Researcher: The target is a TlpA family protein disulfide reductase from Halohasta: MNRRRLLAGLAGVGVVGGGWAASSGWAADDGAIDDTPTAEFTVETIDAPGSSAGTLTVPGNRPMLVDFVSVGCEVCSDSMPALTEFQETRRESLRFVSLSTDPVGFSVEQSSLREWWADHDGAWPLGVDSQLSVANRLDVSSVPTAVVIDSEGQIRGRTSGRKSIEKLDSLVEPVL

The starting binder is a nanobody, numbered sequentially rather than by an antibody scheme: EVQLVESGGGLVQAGGSLRLSCVASGITISNSIMAWYRQPPGNERDWVATITREKTQYADSVKGRFTVSRDNAKNTLYLQMNSLEPEDTATYYCWDNKADIWGQGTLVTVSS

The predicted pose of the binder on its target:
């Protein structure tokens, strides 16, 4: 009984690989059965293409895709073309934020993160999650990972690994 | 010392054009990532446009009306602003990623 609520947590870890977990998982059931809405929270954003330094509320009043990346992550870099095209198509109906899990201010300079962002055509809000508090709140353990949160704060899906337009379309379908 | 100095702001009627300049000194901008931001009166700073070595990016609100460019020989970044609207009224700032510095800003006022 008690573990039941955490099916989400169980998150099917033992039985599926990363990608599978994100797509079937526990998933599979869109997570809604066990989901308690995540409390509204803020992330710190930086100045970068499409982004101004400040704070951004998650989820706010519209569905939101939260993307987790790292500058040293080749799969993250390879996924940016699909994510950029997807963002341009969906920005009227879906909010976007990307969060770096890099240790910004320690071994990674903010200017290096901005350079990576510009080099990969990022043009939406970019923040930092160097202490991994947001990643932990959203149960994100790898990059790249995208999490979709509806306007009521419920996690409606997640996907890890290389992104494609098809994968992203499937990810966001529950909130469109 | 590294410095960015914006100029070219002023009062213009809606539908008009202005060209802003940002002259860099103490740093070479030819391969830098540089940007224009603007701060409307009483509001937060908004991203306007970015230029890299190979490409440019624009905020949706200015696409098709504004053009960012750079003249490497003059070490100068430009923002050509056409079809100006009252909502474009703001202080415009130039920014350089390499030095992580801002200029002092130049005020653009668009009257109806």
């Amino acid at each position: 009984m008690n573990r039941r609520r955490l099916l989400a947590g169980l998150a099917g870890v033992g039985v599926v690989g990363g990608g599978w977990a994100a797509s079937s998982g526990w998933a599979a059931d869109d997570g809604a059965i066990d989901d308690t809405p995540t409390a509204e929270f803020t992330v710190e954003t930086i100045d970068a293409p499409g982004s101004s330094a400040g704070t951004l509320t998650v989820p706010g009043n519209r569905p939101m895709l939260v993307d987790f990346v790292s500058v040293g992550c080749e799969v993250c870099s390879d996924s940016m073309p699909a994510l950029t095209e997807f963002q341009e198509t969906r920005r009227e109906s879906l909010r976007f934020v990307s969060l770096s899990t890099d240790p910004v201010g320690f071994s990674v300079e903010q200017s290096s993160l901005r350079e990576w962002w510009a080099d990969h055509d990022g043009a939406w809000p970019l923040g930092v999650d160097s202490q991994l508090s947001v990643a932990n709140r959203l149960d994100v353990s790898s990059v790249p990972t995208a999490v979709v949160i509806d306007s009521e704060g419920q996690i409606r899906g997640r996907t890890s690994g290389r992104k494609s337009i098809e994968k992203l379309d499937s990810l966001v379908e529950p909130v469109l | 010392e590294v410095q960015l100095v914006e100029s070219g702001g002023g009062l213009v009627q809606a539908g008009g054009s202005l060209r802003l300049s940002c002259v860099a000194s103490g740093i070479t901008i030819s391969n830098s990532i540089m940007a224009w931001y603007r701060q409307p009166p009483g509001n937060e700073r908004d991203w306007v446009a970015t230029i890299t070595r190979e490409k440019t990016q624009y905020a949706d609100s200015v696409k098709g009306r504004f053009t960012v460019s750079r003249d490497n020989a003059k070490n100068t970044l430009y923002l050509q602003m056409n079809s100006l609207e009252p909502e474009d009224t703001a202080t415009y700032y130039c920014w350089d990623n390499k030095a992580d510095i801002w200029g002092q800003g130049t005020l653009v006022t668009v009257s109806s």

Where does it sit?

Modeller: Every structure and binding effect here comes from computation, not measurement. The binder's framework residues Y37, R45, W47 and W102 meet a target loop running from D47 to S52. Its CDR3 lies against the target's helical R114, while CDR2 reaches target D121.

Researcher: What does N to D at position 97, in CDR3, do?

Modeller: N97 rests against target S111 and R114 and hydrogen-bonds to the S111 backbone. The change underperforms in silico, with no reliable pose. Aspartate might seem a good partner for arginine, but it lacks the amide's hydrogen-bond donor, which may matter more.

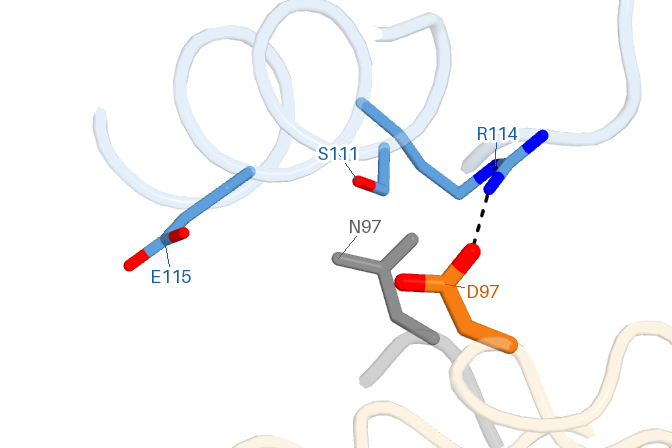
N to D at position 97 beside target S111, R114 and E115, with the old side chain gray, the new one orange and target residues blue. These views use one predicted model apiece and draw its polar contacts as dashes; the discussion ignores those that don't recur across predictions.

Researcher: And K to S at position 55 with Q to N at position 57, in CDR2?

Modeller: K55 forms a salt bridge with target D121, while Q57 touches target P49 and hydrogen-bonds to the G122 backbone. The pair is predicted to bind far worse and cannot be placed with confidence. Losing the salt bridge is a plausible cause, though the changes are not separated.

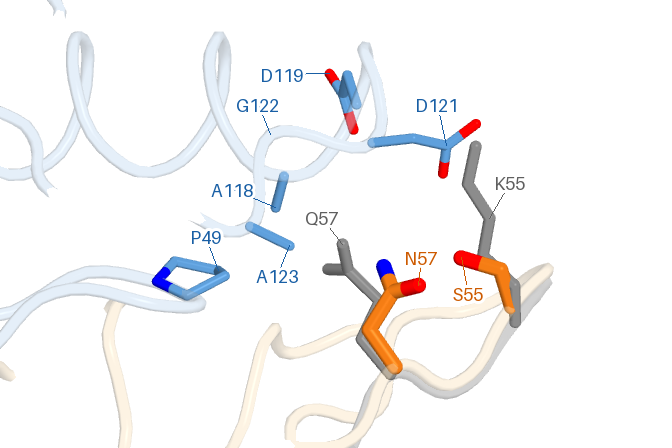
K to S at position 55 and Q to N at position 57, near target P49, D121 and G122.

Researcher: What about T to H at position 50 with W to V at position 95?

Modeller: T50 in CDR2 leans on target P49, and W95 in CDR3 on target R114. This step is inferior by the score, and its pose is uncertain. Histidine may crowd the proline, or valine may offer the arginine too little surface.

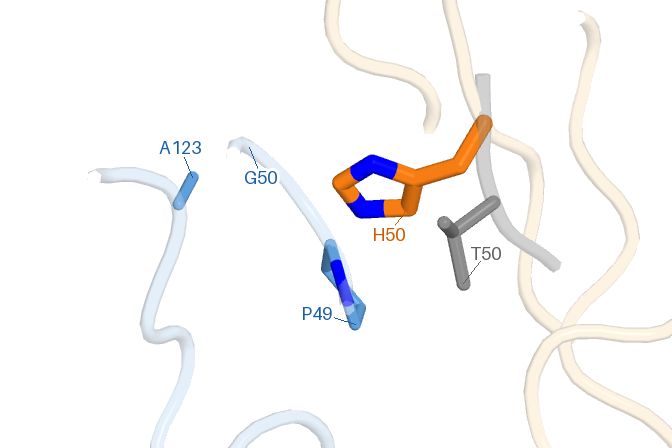
T to H at position 50, near target P49, G50 and A123.

Researcher: How does N to F at position 97 fare?

Modeller: The working design is still the starting one, with N97 against target S111 and R114. Phenylalanine is predicted to destabilize the complex greatly, and no dependable pose emerges. Like aspartate, its side chain cannot donate a hydrogen bond, and its bulk may add to the cost.

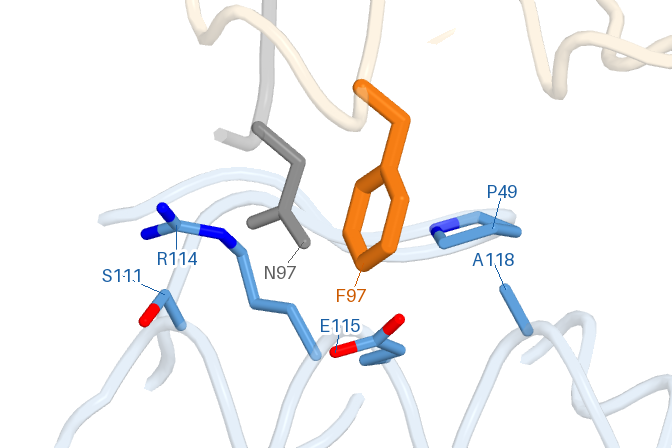
N to F at position 97, near target S111, R114 and E115.

Researcher: And T to V at position 52 with K to S at position 55?

Modeller: T52 in CDR2 only grazes target A118, and K55 pairs with target D121. The variant underperforms badly in silico, without a settled pose. Both steps containing S55 fare poorly, which suggests the lysine matters, though neither isolates it.

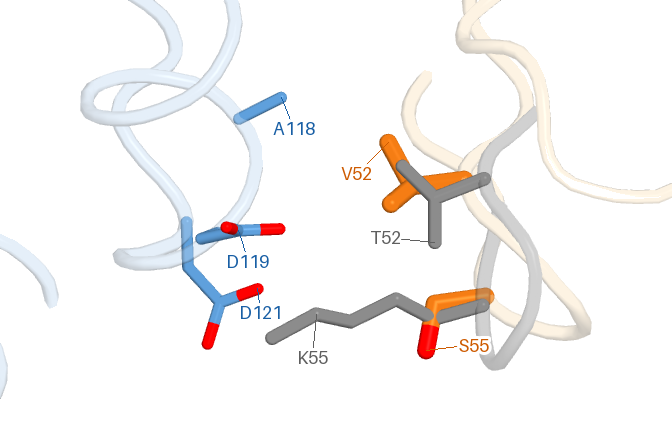
T to V at position 52 and K to S at position 55, near target A118, D119 and D121.

Researcher: What does T to N at position 52 do?

Modeller: It replaces the same threonine at the edge of target A118. This is predicted to bind better and becomes the working design. N52 hydrogen-bonds to target D119, probably because its amide carries a donor farther out than threonine's hydroxyl does.

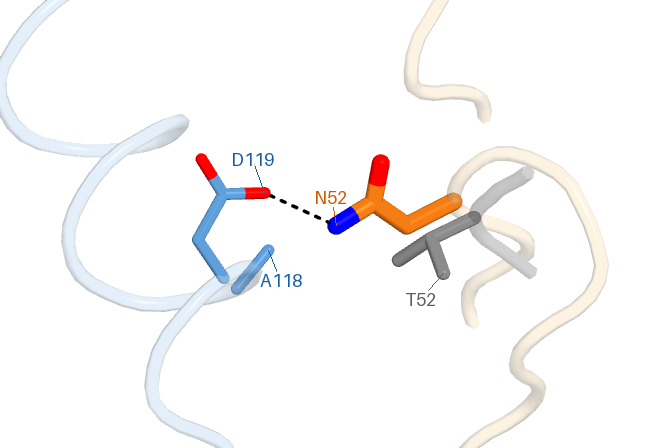
T to N at position 52, near target A118 and D119.

Researcher: What about I to V at position 33 with Q to S at position 57?

Modeller: I33 in CDR1 lies against target E115, and Q57 contacts target P49 and the G122 backbone. The pair is superior by the score, so both changes are kept. V33 now meets target A118, and S57 just brushes target A123.

Elsewhere, binder N52 trades target D119 for the A118 backbone, binder K55 settles against target D121, and binder K63 gains a salt bridge to target E88. Binder R45 loses its backbone bond to target S52, and binder W47 leaves target P49. The smaller side chains may let the nanobody reseat, but neither can take sole credit.

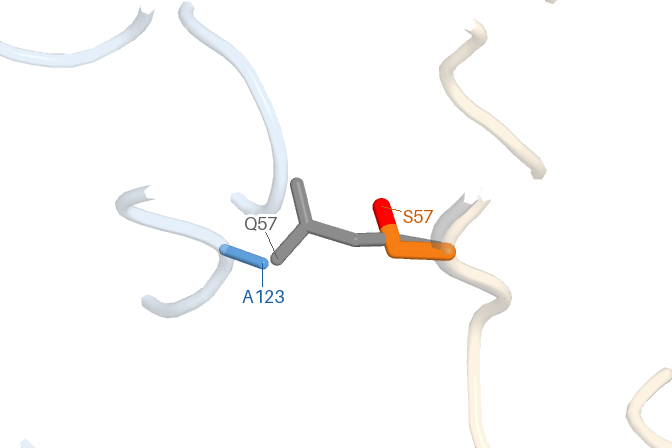
Q to S at position 57 near target A123, with the old binder laid onto the new pose.

Researcher: And N to T at position 97 with K to I at position 98?

Modeller: In the working design, both CDR3 residues hydrogen-bond through their backbones to target R114. N97 also touches that arginine and bonds to its backbone, while K98 lies against target E115. Predicted binding is much worse, with no trustworthy pose. Two adjacent beta-branched residues may distort the loop.

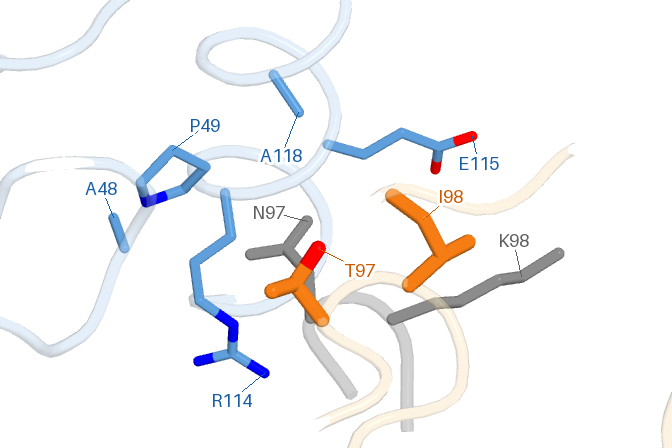
N to T at position 97 and K to I at position 98, near target P49, R114 and E115.

Researcher: How about T to S at position 50 with D to N at position 100?

Modeller: T50 contacts target P49, and D100 in CDR3 rests on target R114. The result is far inferior by the score, and its placement is unresolved. Either losing a methyl group beside proline or losing a negative charge beside arginine could be responsible.

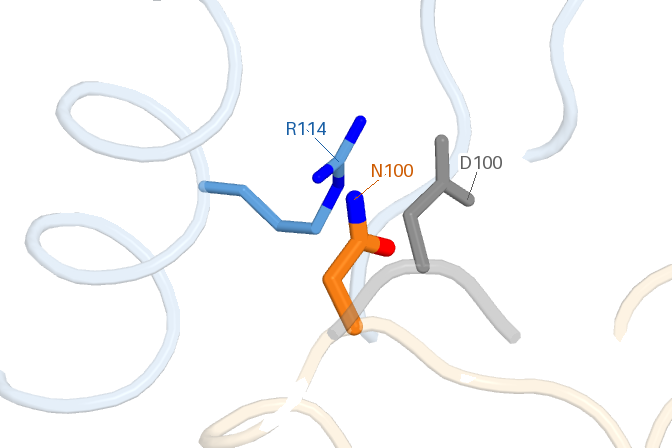
D to N at position 100, near target R114.

Researcher: And K to H at position 98 with D to E at position 100?

Modeller: Both original residues engage target R114, and K98 also touches target E115. The changes are predicted to destabilize the complex severely, leaving no clear pose. Glutamate keeps the charge, so its extra length or the loss of the flexible, positive lysine may be at fault.

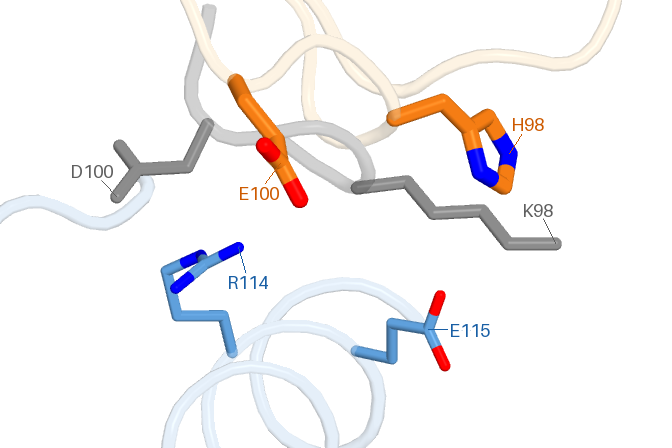
K to H at position 98 and D to E at position 100 near target R114 and E115, with the variant laid onto the earlier pose.

Researcher: What happens with A to P at position 59 and A to Y at position 99?

Modeller: A59 in CDR2 skims target R91, and A99 in CDR3 skims target R114. In silico, this step underperforms by a wide margin. P59 makes no lasting contact, Y99 stays marginal, and binder K98 loses target E115. The contacts explain little of so large an effect, though proline could strain the backbone.

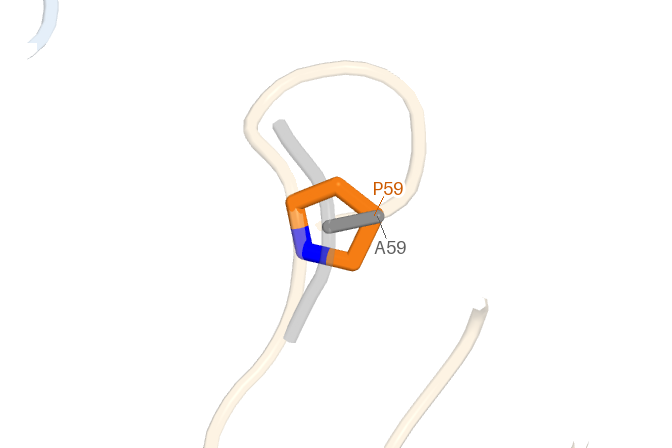
A to P at position 59, with no target residue close enough to draw.

Researcher: And S to A at position 57 with A to V at position 59?

Modeller: S57 lightly touches target A123, as A59 does target R91. This variant outperforms the working design in silico and replaces it. A57 still only brushes target A123, V59 has no persistent contact, and binder R45 loses its salt bridge to target D47. The contacts do not account for the gain.

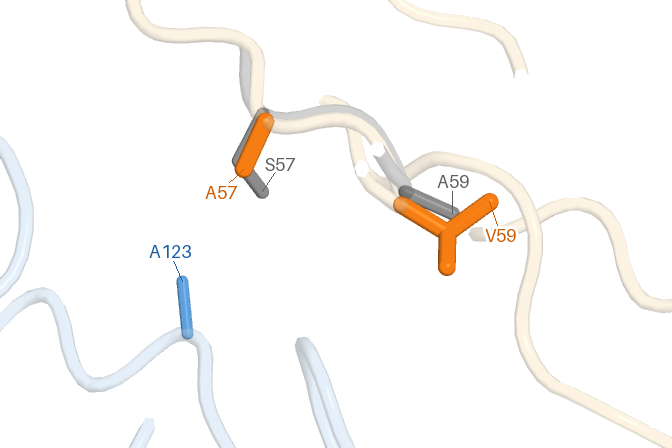
S to A at position 57 and A to V at position 59, with target A123.

Researcher: What does A to I at position 57 do?

Modeller: A57 sits at the fringe of target A123. With isoleucine, the design is predicted to bind far worse. I57 grazes target G122 and A123, binder W47 regains target P49, and binder N52 adds contacts with target A118 and D119. However, binder W95 leaves target D47 and A48, and binder N97 loses its backbone bond to target R114. The bulk may tilt the nanobody at CDR3's expense.

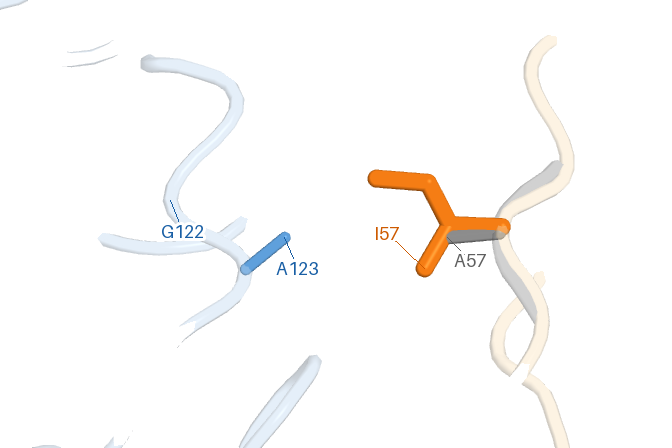
A to I at position 57 near target G122 and A123, with the old binder laid onto the new pose.

Researcher: How about K to Q at position 55 with D to E at position 100?

Modeller: K55 lies against target D121 in a salt bridge, and D100 contacts target R114. By the score this is greatly inferior, and no convincing pose appears. Glutamine cannot supply the positive charge and glutamate may be too long, so either could contribute.

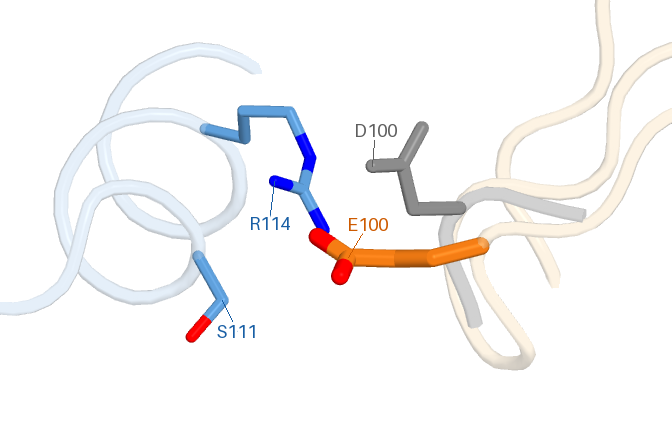
D to E at position 100 near target S111 and R114, with the variant laid onto the earlier pose.

Researcher: And W to M at position 95 with N to Q at position 97?

Modeller: W95 spans target D47, A48, P49 and R114, and the N97 backbone bonds to that arginine. The pair is predicted to destabilize the complex strongly. M95 keeps only target D47, while Q97 retains the backbone bond and touches target A48, P49 and R114. Binder R45 and K98 gain salt bridges to target D47 and E115 respectively, but binder K98 and D100 lose their hold on target R114. The new charge pairs apparently cannot replace the broad ring and the grip on the arginine.

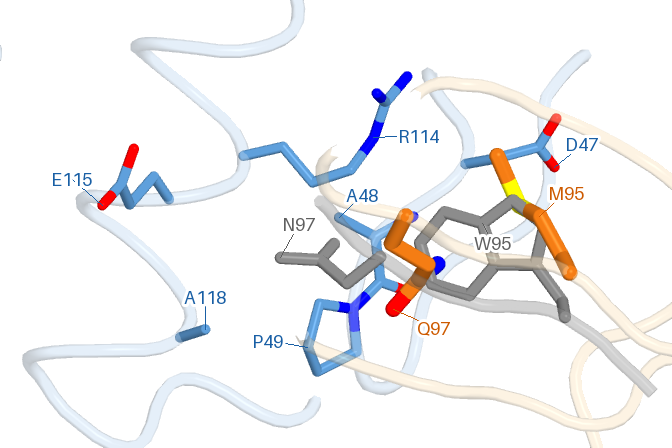
W to M at position 95 and N to Q at position 97, near target D47, A48, P49 and R114.

Researcher: Which design is best overall?

Modeller: The one carrying V33, N52, A57 and V59, which has a confidently modelled interface and is predicted to bind far better than the start: EVQLVESGGGLVQAGGSLRLSCVASGITISNSVMAWYRQPPGNERDWVATINREKTAYVDSVKGRFTVSRDNAKNTLYLQMNSLEPEDTATYYCWDNKADIWGQGTLVTVSS

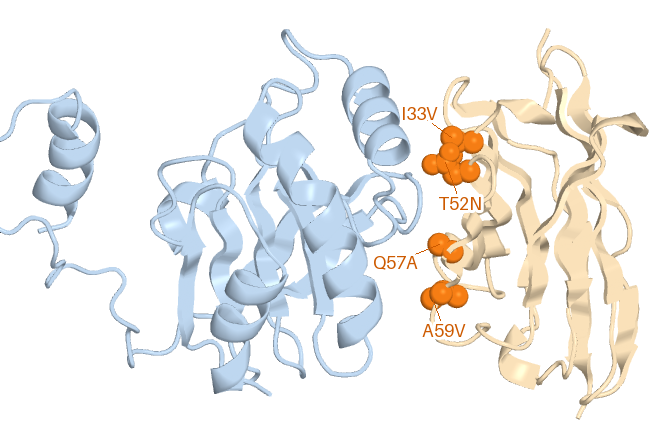
The whole final complex, with the target pale blue, the binder pale orange and side chains that differ from the start as orange spheres.

Researcher: What does this target want from a binder?

Modeller: The predictions favor aromatic binder residues Y37, W47, W95 and W102 against the target's D47 to S52 loop, with binder T50 on target P49. Around target R114, they favor the binder's W95, N97, K98 and short, acidic D100. They also favor an amide at binder position 52, small side chains at 33 and 57, and lysine at 55 facing target D121. Binder D60 and K63 add modelled salt bridges to target R91 and E88.

They disfavor aspartate or phenylalanine at binder position 97, isoleucine at 57, and combinations that remove K55 or disturb CDR3 around the arginine. Much of this rests on paired changes, so the evidence is firmest at binder positions 52, 57 and 97.